The surface covered by this binder is a mostly nonpolar patch of leucine, alanine and proline side chains, edged with a few charged groups. It belongs to an oxidoreductase molybdopterin-binding domain-containing protein from Cupriavidus, and it is built from helices, short strands and the loops between them. The binder is a minibinder of 77 residues that lays three helices across the patch. Every structure and every effect on binding described here was computed from models; none has been tested by experiment.

Target sequence: MNEALSASTGESNVRQYQSDALTISGLPQTLNLDAAALAGCADMVGGPATIQCYSGRHVREVRHWRGVRVTQLLDLAGMQALPIGRRKQSVVAVVAKDAYRCLFTWHELYNTAVGSGVILVVEKDGVAFDPDLGGLHLVSLRDLKLGPRQALAVSGIEVRQWQA

Starting binder sequence: MSEELARFLRRLQRYLEHISDESLREFAENNQKILESLVRQIEEAEDPDERRQAEDNQRFYERVARFVKAAMREREQ

Predicted complex (target, then binder):
């Protein structure tokens, strides 16, 4: 497989799925969580689950995963401190290293069943932050379709209010 | 204490024990700003449910402040 135009996939290339830290911004606390802090926050377990492992074309059933619900991280950053009107207008972007943004609204995360399945996965089948399996990996387990709101190599969560 | 609150507080405690002294001071300052904002939210609330929610949030972040103070005391030993 020759990918000279896509040098990022070569053996000596930059590892684009290497992610093990998270910055949360746009809330009253700006949080910088390194790998140890993320692992310490990860108190949810589950599985089996179908998870995209790279590029979005290969899926793998992960028998066991460990992670943290995005709302738990938002609460740590002070989401509940915002006035209710601002919370209702909030858009939460989960940001990958390549600047891809996976979007949720406050209502979807806090006022629907979807939010209970929006997880940052830190460990899969006993391997933490595995770059071959997406690094720090956002999944939305209660979506109707497999994969549209997954994000690999997550590095940030940004909160903004939708304004006209 | 609900299970969800207990999990949050354990997560908070681990985070506060992990971060640098500078980040802990910033977290404390920002939590104080949150509490000041909540005083205003309570004063400005237009209906009882909104005010009650802001008062619940105030108690929540007052509890966060106690965890921050405990973490700061441990670093002074």
């Amino acid at each position: 497989m020759n990918e000279a135009l896509s040098a990022s996939t070569g053996e000596s290339n930059v590892r684009q799925y290497q992610s093990d830290a998270l910055t949360i911004s746009g809330l009253p606390q700006t949080l910088n969580l390194d790998a140890a802090a993320l692992a310490g926050c990860a108190d949810m377990v589950g599985g089996p689950a179908t998870i995209q492992c790279y590029s979005g074309r290969h899926v793998r059933e992960v028998r066991h995963w460990r992670g943290v619900r995005v709302t738990q991280l938002l609460d740590l950053a002070g989401m509940q401190a915002l006035p209710i009107g601002r919370r209702k207008q909030s858009v939460v972007a989960v940001v990958a290293k390549d600047a891809y943004r996976c979007l949720f609204t406050w209502h979807e995360l806090y006022n629907t069943a979807v939010g209970s399945g929006v997880i940052l996965v830190v460990e899969k089948d006993g391997v933490a932050f595995d770059p071959d399996l997406g690094g720090l990996h956002l999944v939305s387990l209660r979506d109707l379709k497999l994969g549209p709101r997954q994000a690999l190599a997550v590095s940030g969560i940004e909160v903004r209010q939708w304004q006209a | 204490m609900s299970e969800e609150l207990a999990r949050f507080l354990r997560r908070l405690q681990r985070y506060l024990e992990h971060i640098s002294d500078e980040s802990l001071r910033e977290f404390a300052e920002n939590n104080q700003k949150i509490l000041e904002s909540l005083v205003r939210q309570i004063e400005e609330a237009e209906d009882p449910d909104e005010r009650r929610q802001a008062e619940d949030n105030q108690r929540f972040y007052e509890r966060v402040a106690r965890f921050v103070k405990a973490a700061m005391r441990e670093r002074e030993q």

In the starting model, the binder's first helix set Phe8, Leu12 and Tyr15 against the target's Leu76, with Arg7 and Arg11 facing the target's Asp43. The second helix placed Phe27 by Gln29 and Leu31 of the target and Ile34 by Pro28 and Ala81. The third helix reached Gly78, Gln80, Ala81 and Ile84 of the target. This was the first parent sequence.

The first round combined two mutations, Leu12Glu and Phe27Thr. In the parent, the binder's Leu12 packed against the target's Leu76, while Phe27 lay on Gln29 and Leu31 and its backbone hydrogen-bonded to Gln29. The double mutant was predicted to bind much more weakly, and the parent was kept. The model gave no trustworthy placement for the variant, so its contacts cannot be read. A likely factor is the charge of glutamate, which is poorly suited to a site beside leucine.

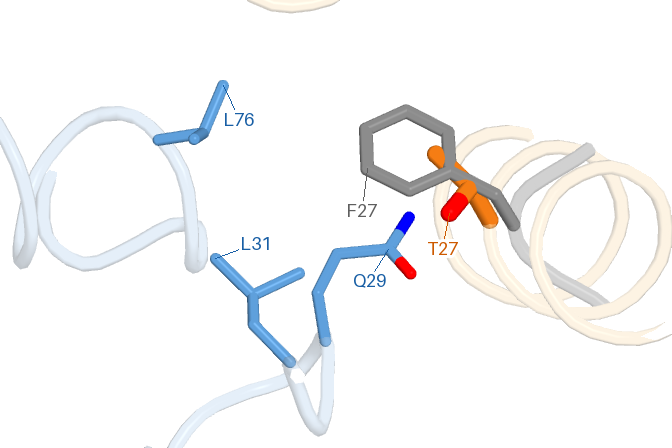
Phe27Thr laid onto the earlier design's pose, with the old side chain in gray, the new one in orange and the target's Gln29, Leu31 and Leu76 in blue. Only one of the repeated predictions is pictured each time, with dashes for its possible hydrogen bonds; only those that persist from model to model count as bonds in the text.

The second round returned to Phe27, this time as Phe27Leu, together with Asn30Asp. The binder's Asn30 only grazed the target's Pro28 and Gln29. The pair fell far behind in the prediction and was not carried forward. Again no reliable pose emerged. Leucine is nonpolar like phenylalanine but lacks the aromatic ring, which may have mattered; the two mutations cannot be separated.

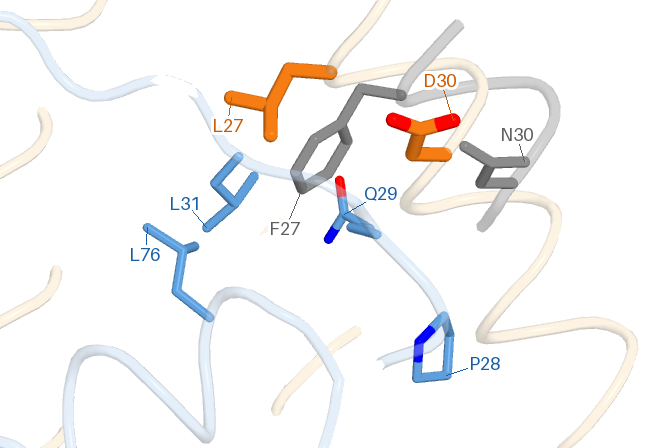
Phe27Leu and Asn30Asp near the target's Pro28, Gln29, Leu31 and Leu76.

Round three brought Leu12Phe, Glu26Asp and Asn30Tyr. Leu12 was the binder residue resting on the target's Leu76; Glu26 and Asn30 made only slight contact, the former with Gln29 and the latter with Pro28 and Gln29. A large predicted loss followed, and the parent stayed in place. With no dependable pose, the cause stays open, though the added bulk of phenylalanine and tyrosine may have been hard to accommodate.

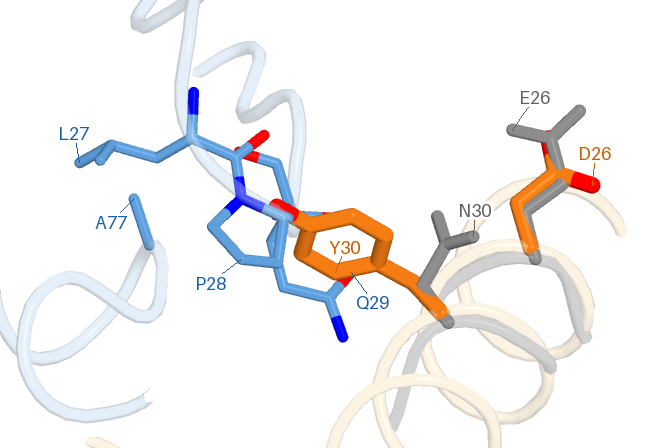
Asn30Tyr and Glu26Asp laid onto the earlier design's pose, near the target's Leu27, Pro28, Gln29 and Ala77.

A single mutation, Arg14Lys, made up round four. The binder's Arg14 packed on the target's Gly40, and its side chain hydrogen-bonded to that residue's backbone. Predicted binding was essentially unchanged, so the parent was retained. Lysine kept the positive charge but merely brushed Gly40, which suggests that the arginine's hydrogen bond had counted for little.

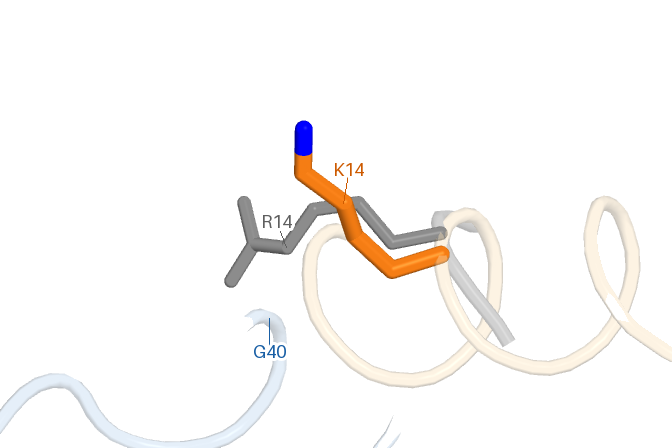
Arg14Lys beside the target's Gly40.

Round five joined Phe27Tyr, Ile34Met and Glu76Ala. The binder's Phe27 still lay on Gln29 and Leu31, Ile34 touched Pro28 and Ala81, and Glu76 had no steady contact with the target. This triple mutant was predicted to bind more tightly and became the new parent sequence. Tyr27 kept the earlier contacts, and its side chain gained a hydrogen bond to the backbone of the target's Leu76. Met34 reached Gln29 and Gly78 as well as Pro28 and Ala81. Elsewhere, the binder's Tyr61 gained a hydrogen bond to the backbone of Asp75, while Arg14 lost its bond to Gly40. Tyrosine's ability to pair nonpolar packing with a hydrogen bond probably helped, but the gain belongs to the set.

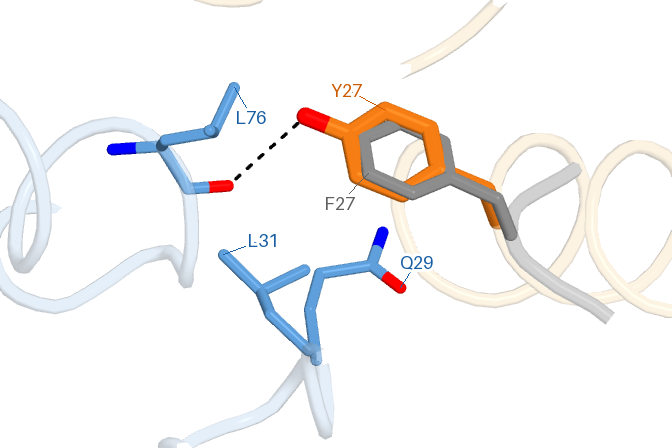
Phe27Tyr near the target's Gln29, Leu31 and Leu76.

In round six, two tyrosines of the binder lost their hydroxyl groups: Tyr15Phe and Tyr61Phe. Tyr15 packed on the target's Leu31 and Leu33. Tyr61 touched Gly78, Gln80 and Ala81 and hydrogen-bonded through its side chain to the backbone of Asp75. The pair came out behind in the prediction, and the parent was kept. The binder shifted on the surface. Phe15 now met Leu33, Cys41 and Leu76, but Phe61 held only Ala81. The lost hydrogen bond to Asp75 is one possible reason.

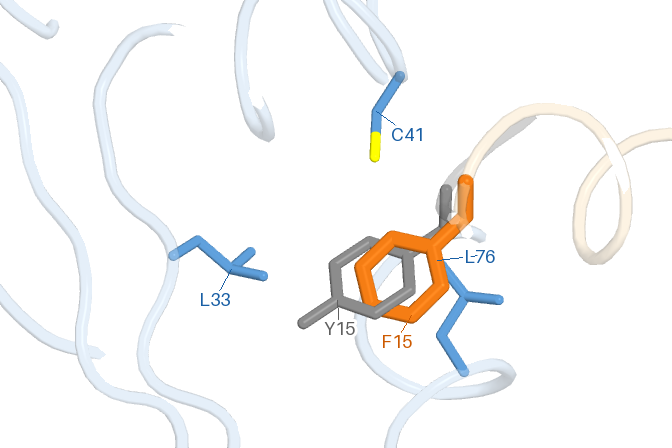
Tyr15Phe near the target's Leu33, Cys41 and Leu76, with the old binder laid onto the new pose.

Round seven tested Arg11Glu, Asn30Leu and Ser37Gln together. The binder's Arg11 formed a salt bridge with the target's Asp43 and also contacted Cys41 and Gln72. Asn30 and Ser37 hydrogen-bonded to the backbones of Pro28 and Ala81, respectively. The triple mutant was predicted to bind much more weakly and was dropped. No credible pose was found, but glutamate would put a negative charge near the negative Asp43, a probable source of repulsion.

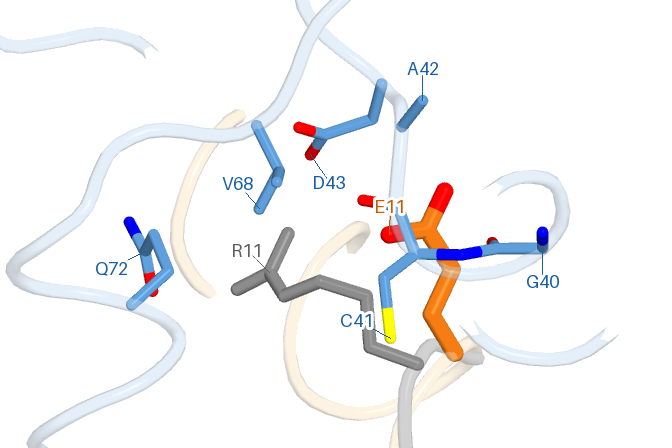
Arg11Glu laid onto the earlier design's pose, near the target's Gly40, Cys41, Ala42, Asp43, Val68 and Gln72.

Tyr15Phe returned alone in round eight, again replacing the binder tyrosine that packed on the target's Leu31 and Leu33. The prediction showed no real difference, and the parent remained. Phe15 held both leucines and also touched Leu76, so the hydroxyl group seems dispensable here. The loss in round six therefore more likely came from Tyr61Phe or from the combination.

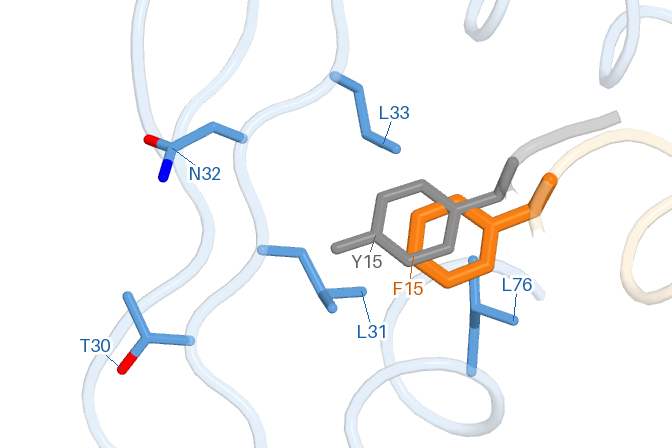
Tyr15Phe near the target's Thr30, Leu31, Asn32, Leu33 and Leu76.

Round nine carried one mutation, Tyr61Ile, at the binder position that hydrogen-bonded to the backbone of Asp75 and packed on Gly78, Gln80 and Ala81. It came out ahead in the prediction and became the parent sequence. Ile61 kept only the contact with Ala81, while the binder's Phe60 gained one with Gln80 and Arg14 regained its bond to the backbone of Gly40. A compact nonpolar side chain may suit Ala81, but the contacts do not fully explain a gain that came despite a lost hydrogen bond.

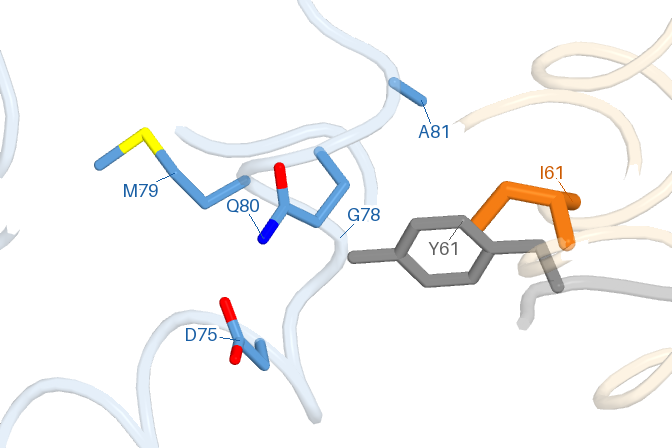
Tyr61Ile near the target's Asp75, Gly78, Met79, Gln80 and Ala81.

Glu26Ser and Asn30Gln formed round ten. Both binder residues sat at the edge, Glu26 skimming the target's Gln29 and Asn30 skimming Pro28 and Gln29. Together they brought a predicted loss, and the parent was kept. Ser26 still grazed Gln29, and Gln30 packed against it more firmly than asparagine had. The contacts do not explain the result.

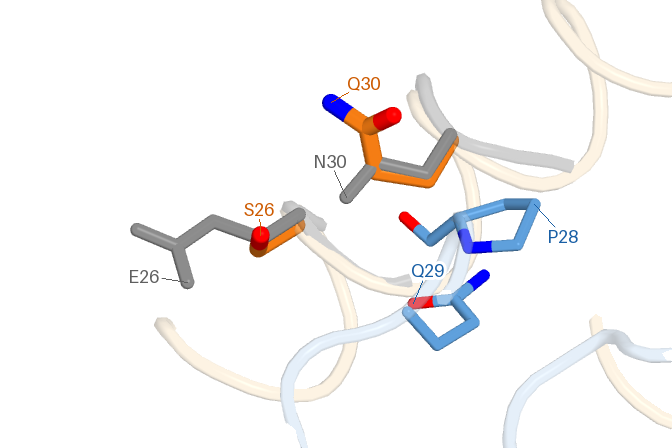
Asn30Gln and Glu26Ser near the target's Pro28 and Gln29.

Round eleven reversed a charge with Glu50Arg, at a binder position that packed on the target's Ile84. Predicted binding stayed about level, and the parent was not replaced. Arg50 made no steady contact, and the binder settled in a different pose. The contact with Ile84 was apparently not essential, though the changed pose blurs the comparison.

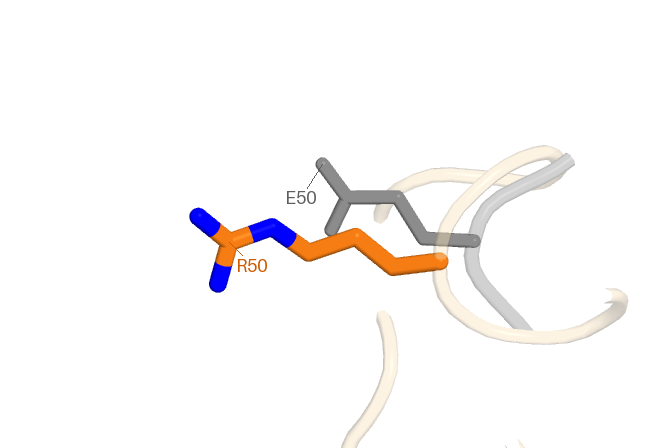
Glu50Arg with the old binder laid onto the new pose; no target residue lies close enough to be drawn.

Round twelve paired Tyr27His with Gln41Asn. The binder's Tyr27 packed on Gln29 and Leu31 and hydrogen-bonded to the backbones of the target, with its own backbone to Gln29 and its side chain to Leu76. Gln41 packed on Pro83, its side chain bonded to the backbone of Ala81. The pair was predicted to bind far more weakly, leaving the parent in place. His27 kept its contacts with Gln29 but lost those with Leu31 and Leu76, and Asn41 only skimmed its neighbors. Histidine is smaller and more polar than tyrosine, so it probably suits Leu31 less well, but the shorter Asn41 may share the blame.

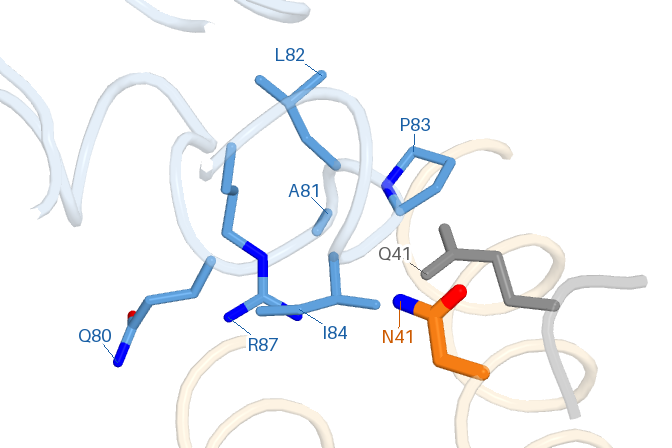
Gln41Asn near the target's Gln80, Ala81, Leu82, Pro83, Ile84 and Arg87.

Phe8Tyr, Asn30Ser and Met34Phe came together in round thirteen. The binder's Phe8 packed on Asp75 and Leu76, Asn30 grazed Pro28 and Gln29, and Met34 covered Pro28, Gln29 and Ala81. The trio fell far behind in the prediction and was set aside. Tyr8 kept its contacts, and Ser30 packed on Gln29 and bonded to the backbone of the target's Thr30. Phe34 lost Gln29, and the binder's Arg11 and His18 lost contacts with Cys41 and Asp34. Phenylalanine is stiffer than methionine and may fit this spot less easily, but no single mutation can be blamed.

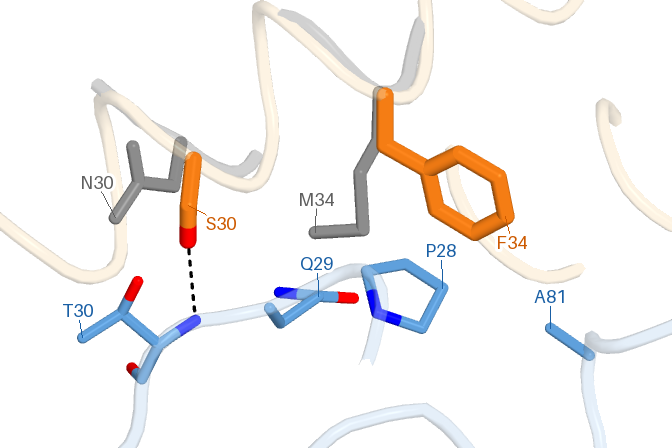
Met34Phe and Asn30Ser near the target's Pro28, Gln29, Thr30 and Ala81, with the old binder laid onto the new pose.

Round fourteen combined Arg11Val with Asn57Ser. The binder's Arg11 held a salt bridge with Asp43 and further contacts with Cys41 and Gln72; Asn57 packed on Gln80 and bonded to its backbone. The double mutant was predicted to bind more tightly and became the parent sequence. Val11 packed only on Cys41. Ser57 kept the bond to the backbone of Gln80 and added one to the target's Arg87, while the binder's Arg7 gained contacts with Asp43 and Met44. Nonpolar valine plausibly suits Cys41, with Arg7 still offering Asp43 a positive charge, though the two mutations were never separated.

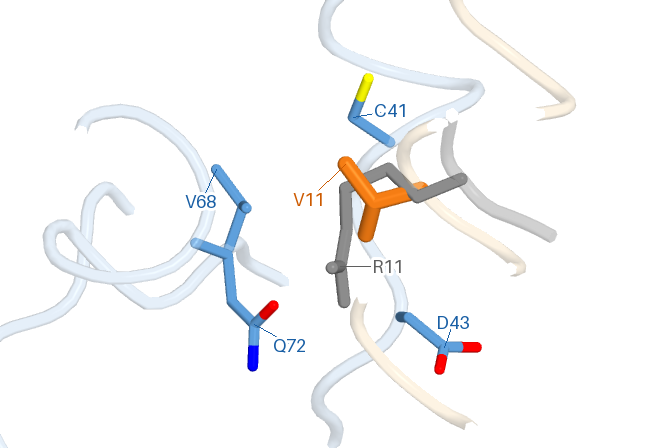
Arg11Val near the target's Cys41, Asp43, Val68 and Gln72.

In round fifteen, His18Lys replaced a binder histidine that hydrogen-bonded to the target's Asp34 and packed on Asp34, Ala36 and Ala37. The prediction barely distinguished the two, and the parent was kept. Lys18 touched only Ala37, but the binder's Arg14 formed a salt bridge with Asp43, which may have made up for the lost contacts.

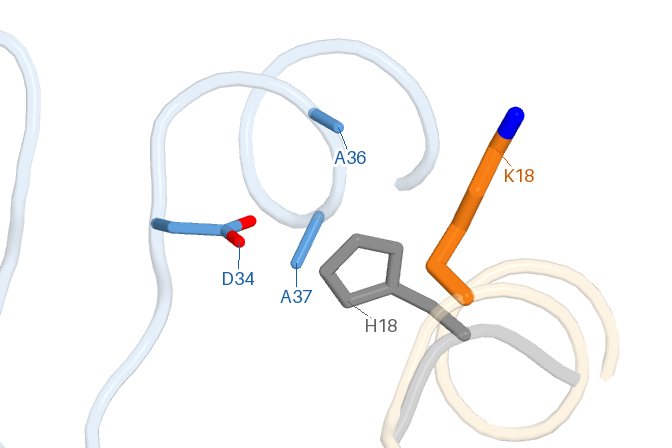
His18Lys near the target's Asp34, Ala36 and Ala37.

The best design overall was thus the parent sequence set in round fourteen. It carried Arg11Val, Phe27Tyr, Ile34Met, Asn57Ser, Tyr61Ile and Glu76Ala, and was predicted to bind much more tightly than the starting design.

Final binder sequence: MSEELARFLRVLQRYLEHISDESLREYAENNQKMLESLVRQIEEAEDPDERRQAEDSQRFIERVARFVKAAMRERAQ

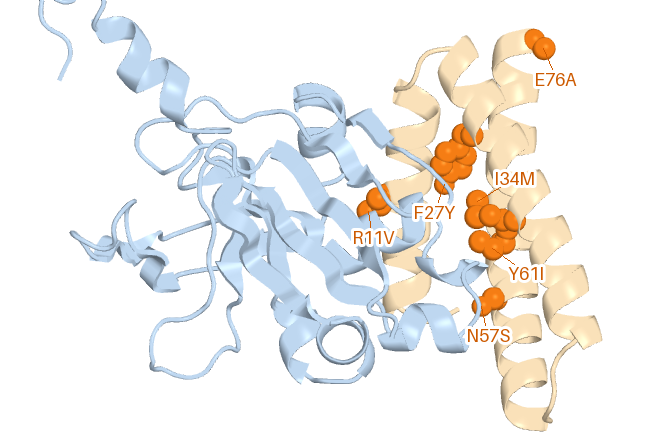
The whole final complex, with the target in pale blue, the binder in pale orange and the side chains that differ from the start as orange spheres.

For this target, the predictions favored a nonpolar core with selective polar contacts around it. On the binder's first helix, Phe8, Leu12 and Tyr15 covered the region around the target's Leu76. Leucine at 12 was the safest choice seen, since glutamate and phenylalanine there appeared only in losing combinations; at 15, tyrosine and phenylalanine were interchangeable. Position 27 favored a large aromatic residue, with tyrosine in a winning set and threonine, leucine and histidine only in losing ones. Methionine at 34 also belonged to a winning set, whereas phenylalanine there came with a loss. At 61, isoleucine alone improved on tyrosine, the clearest single lesson of the series.

Near the target's Asp43, the predictions favored positive charge, supplied in the final model by Arg7 and Arg10. Position 11 could then be nonpolar, while glutamate there appeared in a failed combination. Serine at 57 and glutamine at 41 offered hydrogen bonds to the target's backbone, though neither was tested alone. Positions 14, 18 and 50 tolerated the changes tried. Asn30 was best left alone: all five replacements came in losing combinations, so the warning is consistent but not isolated. The predictions thus advise against placing negative charge near Asp43, giving up the aromatic ring at 27, or assuming that more contacts always mean tighter binding.